# Designing a minibinder against ribosomal protein uL23

The target is uL23, a protein of the large ribosomal subunit, here from the archaeal class Nitrososphaeria. The site spans a face of its β-sheet, together with neighbouring helices and loops.

Target sequence: MSKEIDDNIHSIILRPYITEKTFNLIEKENKLTFIVADSASKKDVSEAIKTMYEGNVKEVNIFRTIQGKKAIIRFVKDDEARQLATRLGLV

Starting binder, 92 residues: SRIFEDILLMFEDLFRNFLKLLDGGSFFSDDDDDDLTEDFIDDLEFGIDDFLDYVREVLQSAGFSPEEREEISYFRRMARYFKRVLRLLKRR

This is the structural model for those sequences.
């Protein structure tokens, strides 16, 4: 466990970030927001979402905030962000 | 202080992303290239709001040196300016 690549991928996505505003992103723009590891790149986040949730990622934008590094992820398939959020119990 | 360093890193990140907007051709008047520009503007505005909310709260409670307070005040003014520019860009 201490040296496996899977540990690195699972440590990229820390937690979902749901607020009134990010809920609107889910509904209106097909985007889901996560807090990610400080070391995560756009590529790392995209790969982690694909691996952990089987999500089809179209675009990732990352910003530093007080809650940590925040990734806003747009999905390829319509309504995919809401479907994933539902599966995760976020909505 | 560590709180000040966090604020500095957050502002530097916002500034870098704002420069990407200016450098990436989001000012093309007739370009419908892709939604990257539209998504990036909305996402960046979200990040600016988070920054402004955090700074407002910590200025009330945290002990900053006079020099740190002046720097933070400058960051707030710049972030508000970035937000105003972003909102103008969204008015198509």
């Amino acid at each position: 466990m201490s040296k496996e690549i899977d540990d690195n991928i699972h440590s990229i996505i820390l937690r979902p970030y749901i607020t009134e505003k990010t809920f609107n992103l889910i509904e209106k723009e097909n985007k889901l927001t996560f807090i990610v590891a400080d070391s995560a790149s756009k590529k790392d986040v995209s790969e982690a979402i694909k691996t952990m949730y089987e999500g089809n990622v179209k675009e990732v934008n990352i910003f530093r905030t007080i809650q940590g590094k925040k990734a806003i992820i747009r999905f390829v398939k319509d309504d995919e962000a809401r479907q994933l959020a539902t599966r995760l119990g976020l909505v | 202080s560590r709180i000040f360093e966090d604020i500095l890193l957050m502002f530097e990140d916002l500034f870098r992303n704002f420069l990407k907007l200016l450098d990436g051709g989001s000012f093309f008047s007739d370009d419908d290239d892709d939604d990257l520009t539209e998504d990036f503007i909305d996402d960046l505005e979200f990040g600016i709001d988070d920054f402004l909310d955090y700074v407002r709260e910590v200025l009330q409670s945290a002990g900053f040196s006079p020099e740190e307070r002046e720097e933070i005040s400058y960051f707030r003014r710049m972030a508000r300016y970035f937000k105003r520019v972003l909102r103008l860009l969204k008015r198509r």

All structures and effects on binding described here come from computer prediction, not from experiments. Each round mutates the current lead, which at first is the starting binder.

## Round 1: Asp50→Trp

What happens when Asp50, in the binder's second helix, becomes tryptophan?

Prediction: The variant ranks lower. Asp50 forms a salt bridge with target Lys70, and with tryptophan the binder has no reliable placement. Losing the charge pair is a plausible cause, though added bulk may also matter.

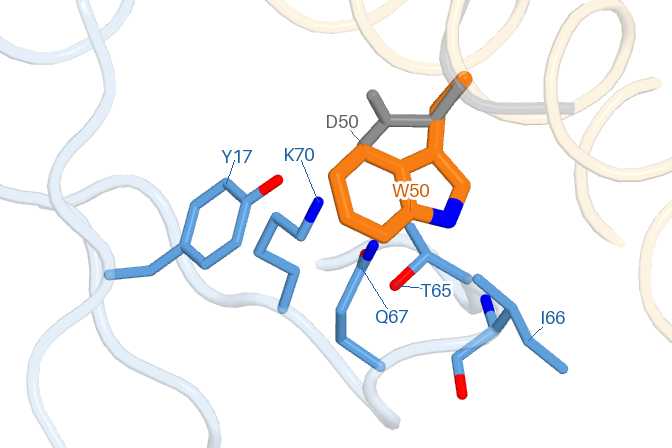
Asp50→Trp, overlaid on the earlier pose near target Tyr17, Thr65 and Lys70, with the old side chain gray, the new one orange and target residues blue. The close-ups each come from a single predicted structure, whose polar contacts are dashed; a bond that most other predictions lack is treated as absent in the text.

## Round 2: Asp39→Lys

How does the binder take a charge reversal in helix 2, Asp39→Lys?

Prediction: It is predicted to diminish binding. Asp39 pairs with target Lys31 and Arg74, while lying near the like charges of Glu29 and Glu59. The variant's pose is uncertain, but a long, positive side chain probably sits poorly beside Lys31 and Arg74.

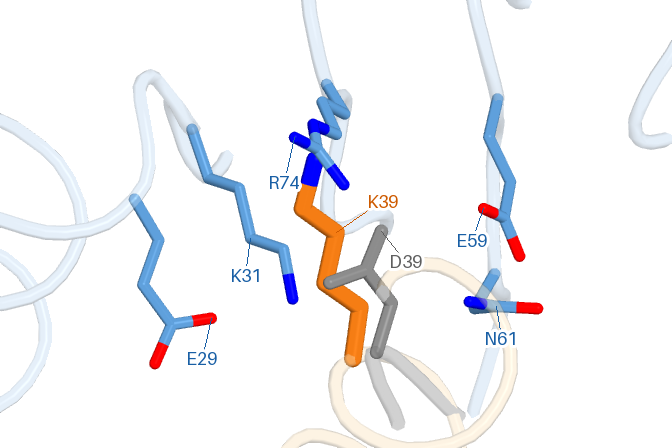
Asp39→Lys, overlaid on the earlier pose among target Glu29, Lys31, Glu59 and Arg74.

## Round 3: Asp's amide cousin, Asn17→Phe

What does an aromatic ring do in the binder's first helix, with Asn17→Phe?

Prediction: This design ranks below the current lead. Asn17 rests against target Phe63. Two rings might be expected to stack, yet no dependable complex emerges, so perhaps this spot suits something smaller or more polar.

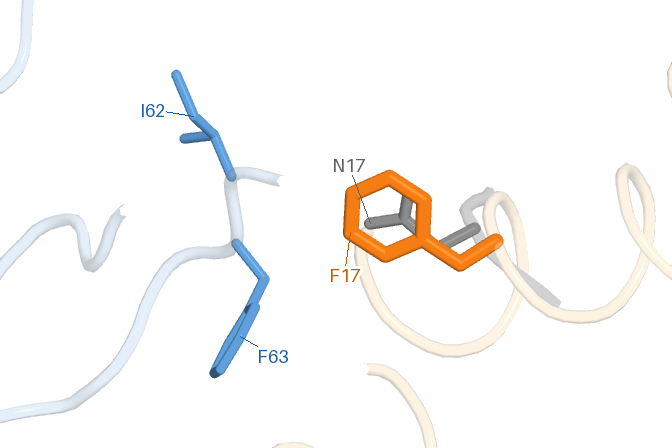
Asn17→Phe beside target Ile62 and Phe63.

## Round 4: Leu44→Trp

And if helix 2 gains a larger hydrophobe, through Leu44→Trp?

Prediction: The ranking falls. Leu44 also lies against target Phe63, and the tryptophan variant cannot be docked with confidence. The indole may be too large for the space leucine fills.

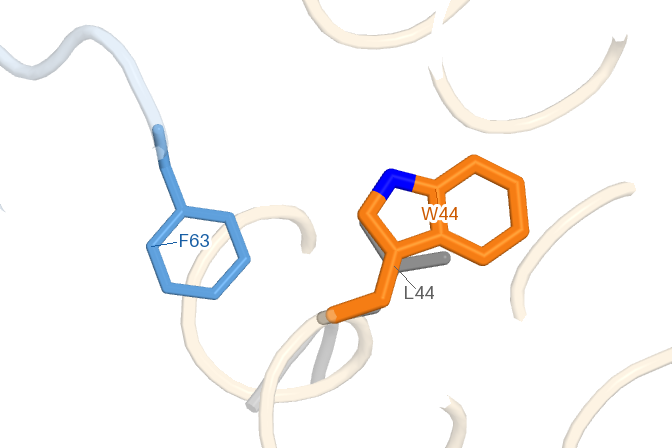
Leu44→Trp next to target Phe63.

## Round 5: Asp50→Ile

How does a branched aliphatic residue fare in helix 2, with Asp50→Ile?

Prediction: Binding is predicted to diminish. Isoleucine cannot pair with target Lys70, and the placement is again unresolved. Since it is much smaller than tryptophan, the missing negative charge looks like the shared problem.

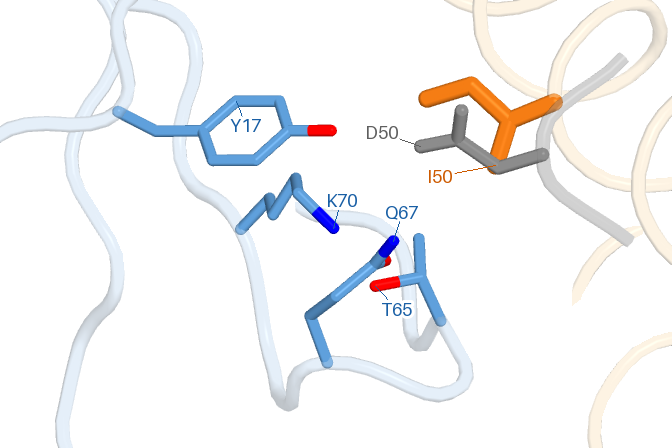
Asp50→Ile near target Tyr17, Thr65, Gln67 and Lys70.

## Round 6: Met10→Val

What follows from shortening a side chain in helix 1, Met10→Val?

Prediction: The variant ranks higher and becomes the current lead. Methionine packs against Arg64 and Thr65 of the target; valine keeps those contacts and adds Ile66. A compact side chain may let the helix settle closer to this loop. Elsewhere, binder Thr37 gains a hydrogen bond to target Glu59, which could contribute too.

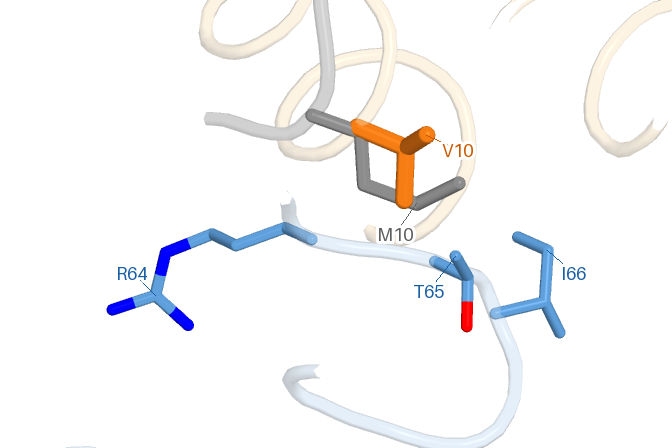
Met10→Val beside target Arg64, Thr65 and Ile66.

## Round 7: Asn17→Trp

With Val10 now in helix 1, what comes of Asn17→Trp along the same helix?

Prediction: It ranks lower. In the current lead, Asn17 only grazes target Ile62 and Phe63, whereas tryptophan leans fully on Phe63. That extra contact does not explain the decline, but both aromatics tried here fare worse than asparagine.

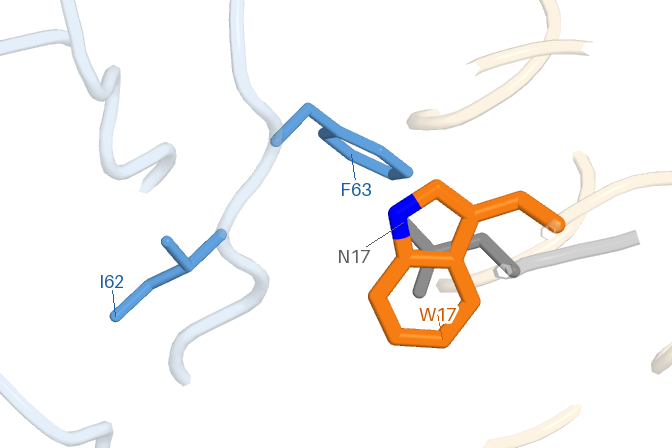
Asn17→Trp alongside target Ile62 and Phe63.

## Round 8: Asp49→Glu

What is the effect of lengthening an acid in helix 2, Asp49→Glu?

Prediction: The ranking is essentially unchanged, and Asp49 stays. Either acid merely brushes target Lys21, so the added reach appears to count for little.

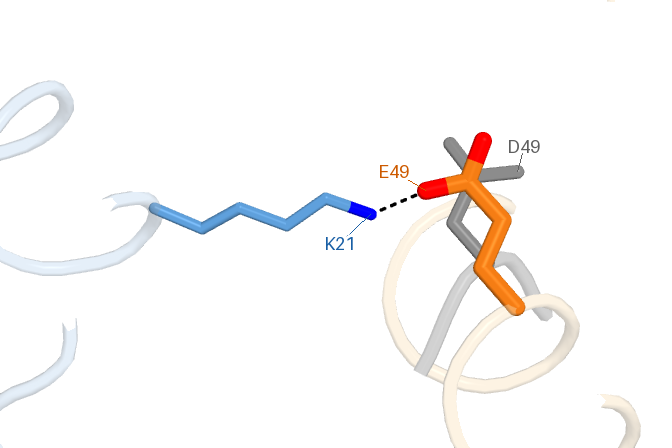
Asp49→Glu near target Lys21.

## Round 9: Thr37→Tyr and Asp39→Tyr

How do Thr37→Tyr, in the loop before helix 2, and Asp39→Tyr, in the helix itself, fare together?

Prediction: The pair ranks far lower. Thr37 hydrogen-bonds to target Glu59 and Asn61, while Asp39 bridges to Lys31 and Arg74. With both replaced, the binder finds no convincing position. The rings may crowd this polar patch, although neither mutation can be blamed individually.

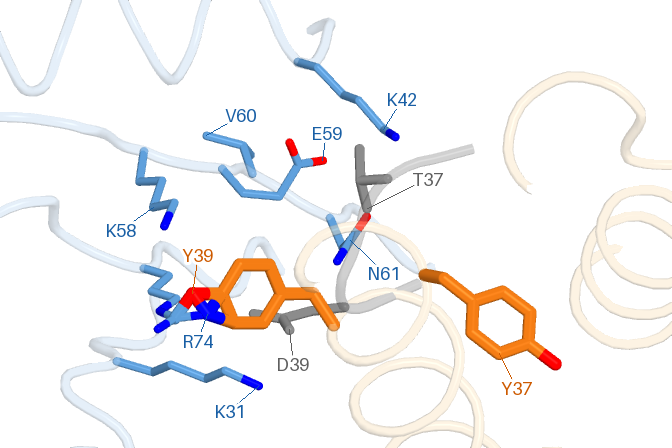
Thr37→Tyr and Asp39→Tyr around target Lys31, Glu59, Asn61 and Arg74.

## Round 10: Asp39→Ser

What about a small, neutral residue early in helix 2, Asp39→Ser?

Prediction: The mutation is predicted to boost binding and is carried forward. Serine gives up the salt bridges to target Lys31 and Arg74, but hydrogen-bonds to Lys31 and Glu59 and keeps the backbone bond to Glu59. Relief of repulsion from Glu59 probably outweighs the loss, even though binder Asp43 now lies near the like charge of target Glu29. Set beside lysine and tyrosine, this suggests that small size and polarity matter more here than charge pairing.

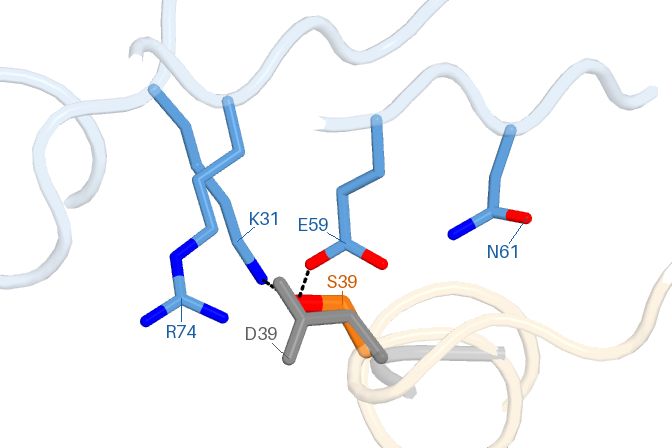
Ser39, from the Asp39→Ser mutation, among target Lys31, Glu59, Asn61 and Arg74.

## Round 11: Asp13→Glu

How does helix 1 respond to the conservative swap Asp13→Glu?

Prediction: The design ranks lower. Asp13 packs against target Arg64 and hydrogen-bonds to its backbone; glutamate retains only the packing. The charge is the same, so aspartate's length seems to be what positions that bond. Binder Thr37 gains packing against target Asn61, evidently without compensating.

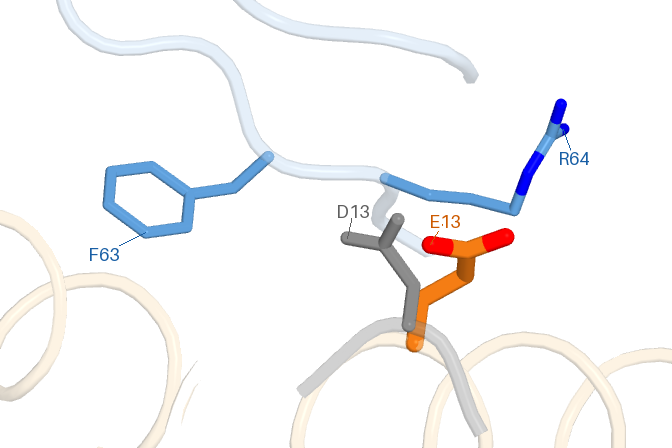
Asp13→Glu beside target Phe63 and Arg64.

## Round 12: Leu9→Ala and Asp13→Ile

What happens when helix 1 takes both Leu9→Ala and Asp13→Ile?

Prediction: Binding is predicted to diminish sharply. Leu9 has only a glancing contact with target Arg64, and alanine has no lasting one. Ile13 still lies against Arg64 but cannot hydrogen-bond to its backbone. That loss echoes round 11, although the alanine may share responsibility.

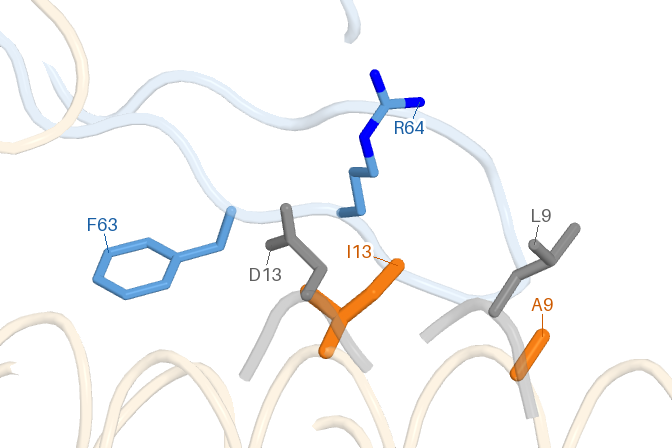
Leu9→Ala and Asp13→Ile near target Phe63 and Arg64.

## Round 13: Asp32→Trp

What does Asp32→Trp do in the acidic loop between the binder's first two helices?

Prediction: It ranks below the current lead. Asp32 hardly reaches target Lys43, and tryptophan finds no stable partner. The loop seems to rearrange: binder Asp35 gains salt bridges to target Lys58 and Arg74, and binder Leu36 meets Glu59, but Thr37 loses its hold on Glu59 and Asn61. The cost is probably this indirect one.

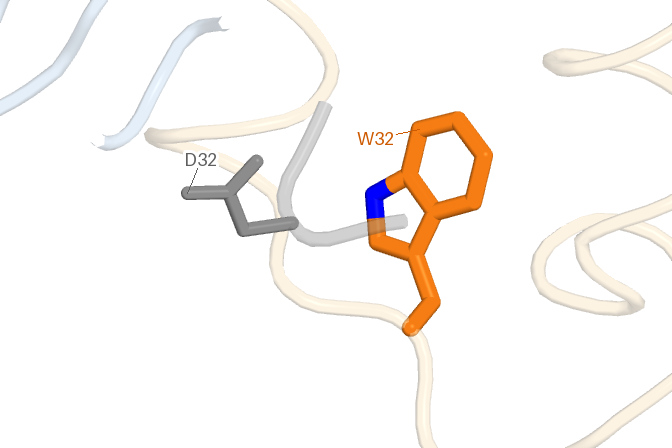
Asp32→Trp, with the old binder overlaid on the new pose and no target residue near enough to draw.

## Round 14: Asp32→Pro and Asp53→Glu

Where does the design land with Asp32→Pro in that loop and Asp53→Glu in helix 2?

Prediction: It ranks about level, and neither mutation is kept. Proline drops the faint contact with target Lys43, while Glu53 preserves aspartate's salt bridge to target Lys21. Both changes seem tolerated, though opposing effects could cancel.

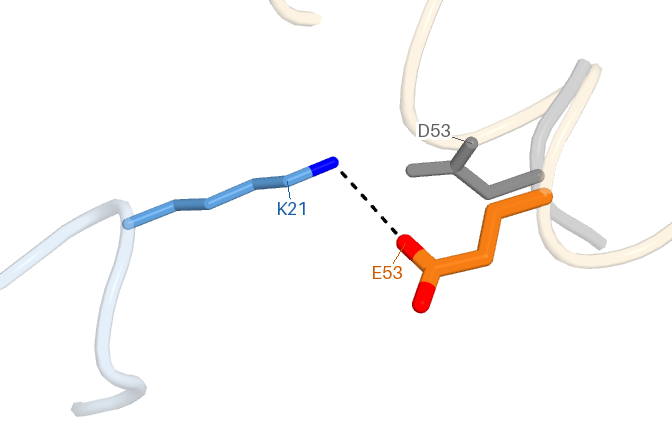
Asp53→Glu next to target Lys21.

## Round 15: Thr37→Asn

What comes of placing an amide in the binder's loop, Thr37→Asn?

Prediction: This variant ranks higher and takes over as the current lead. Asparagine keeps threonine's packing on target Glu59 and its hydrogen bond to Asn61, but trades the bond to Glu59 for one to the backbone of Val60. An amide both donates and accepts hydrogen bonds, and gripping a strand's backbone may anchor the loop better than holding a mobile side chain.

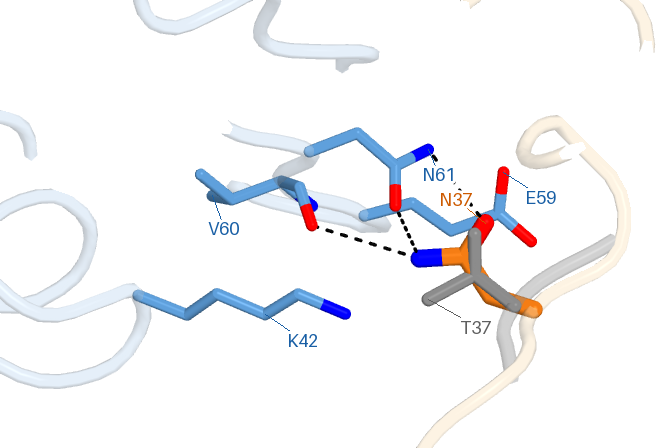
Thr37→Asn by target Glu59, Val60 and Asn61.

## Round 16: Gly47→Ile and Asp50→Glu

What results from combining Gly47→Ile and Asp50→Glu in helix 2?

Prediction: Together they are predicted to boost binding, and both are kept. Gly47 makes no persistent contact, whereas isoleucine nestles against target Phe63, Thr65 and Ile72, although binder Phe46 loses touch with Ile72. Glu50 maintains the salt bridge to target Lys70, unlike the earlier replacements there. Filling a hydrophobic gap and removing a flexible glycine from a helix could both help, but neither mutation is tested alone.

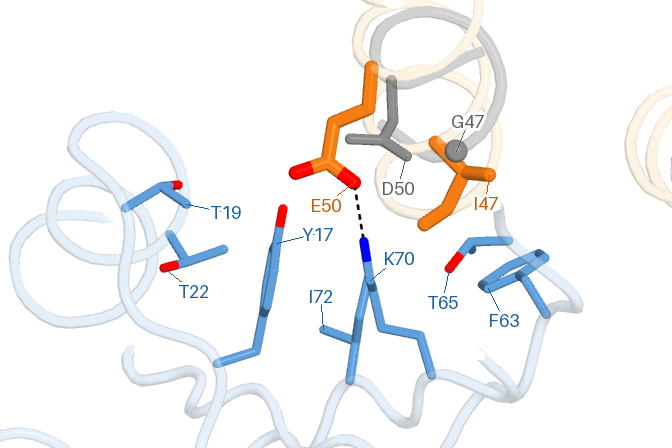
Gly47→Ile and Asp50→Glu facing target Phe63, Thr65, Lys70 and Ile72.

## Round 17: Phe40→Leu

What if helix 2 exchanges a ring for an aliphatic side chain, Phe40→Leu?

Prediction: The ranking holds roughly steady, and Phe40 remains. Both residues pack against target Phe63, suggesting that this contact does not require an aromatic ring.

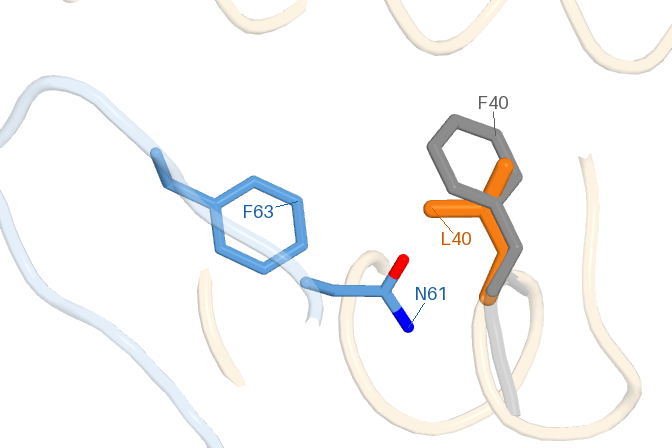
Phe40→Leu near target Asn61 and Phe63.

## The resulting design

The best design comes from round 16 and carries Met10→Val, Thr37→Asn, Asp39→Ser, Gly47→Ile and Asp50→Glu. It ranks far higher than the starting binder, and its interface is predicted with confidence.

Final sequence: SRIFEDILLVFEDLFRNFLKLLDGGSFFSDDDDDDLNESFIDDLEFIIDEFLDYVREVLQSAGFSPEEREEISYFRRMARYFKRVLRLLKRR

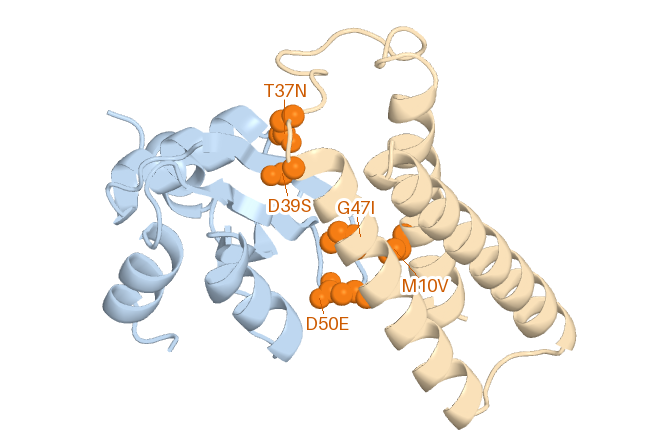
The final complex, with the target pale blue, the binder pale orange and the side chains that differ from the start as orange spheres.

## What this target wants from a binder

The predictions favor a closely fitted hydrophobic centre over target Phe63 and Ile72. Binder Phe40, Leu44 and Ile47 supply it, with leucine serving about equally at position 40. Alongside, binder Val10 and Tyr54 meet target Ile66, and Phe46 covers target Lys21, Thr22 and Leu25.

Around this centre, they favor short polar side chains on the binder: Asp13 for the backbone of target Arg64, Asn37 for Val60 and Asn61, and Ser39 for Glu59. Acids face the target's lysines, with Asp43 on Lys31, position 50 on Lys70 and position 53 on Lys21. The acid at 50 appears important, while Asp43 is never varied.

The changes to avoid, according to the predictions, are aromatics at binder position 17, tryptophan at 32 or 44, lysine at 39, paired tyrosines at 37 and 39, hydrophobes at 50, and replacements that cost Asp13 its hydrogen bond. Added bulk is favored only in the design that fills the space beside a glycine and keeps the neighbouring salt bridge.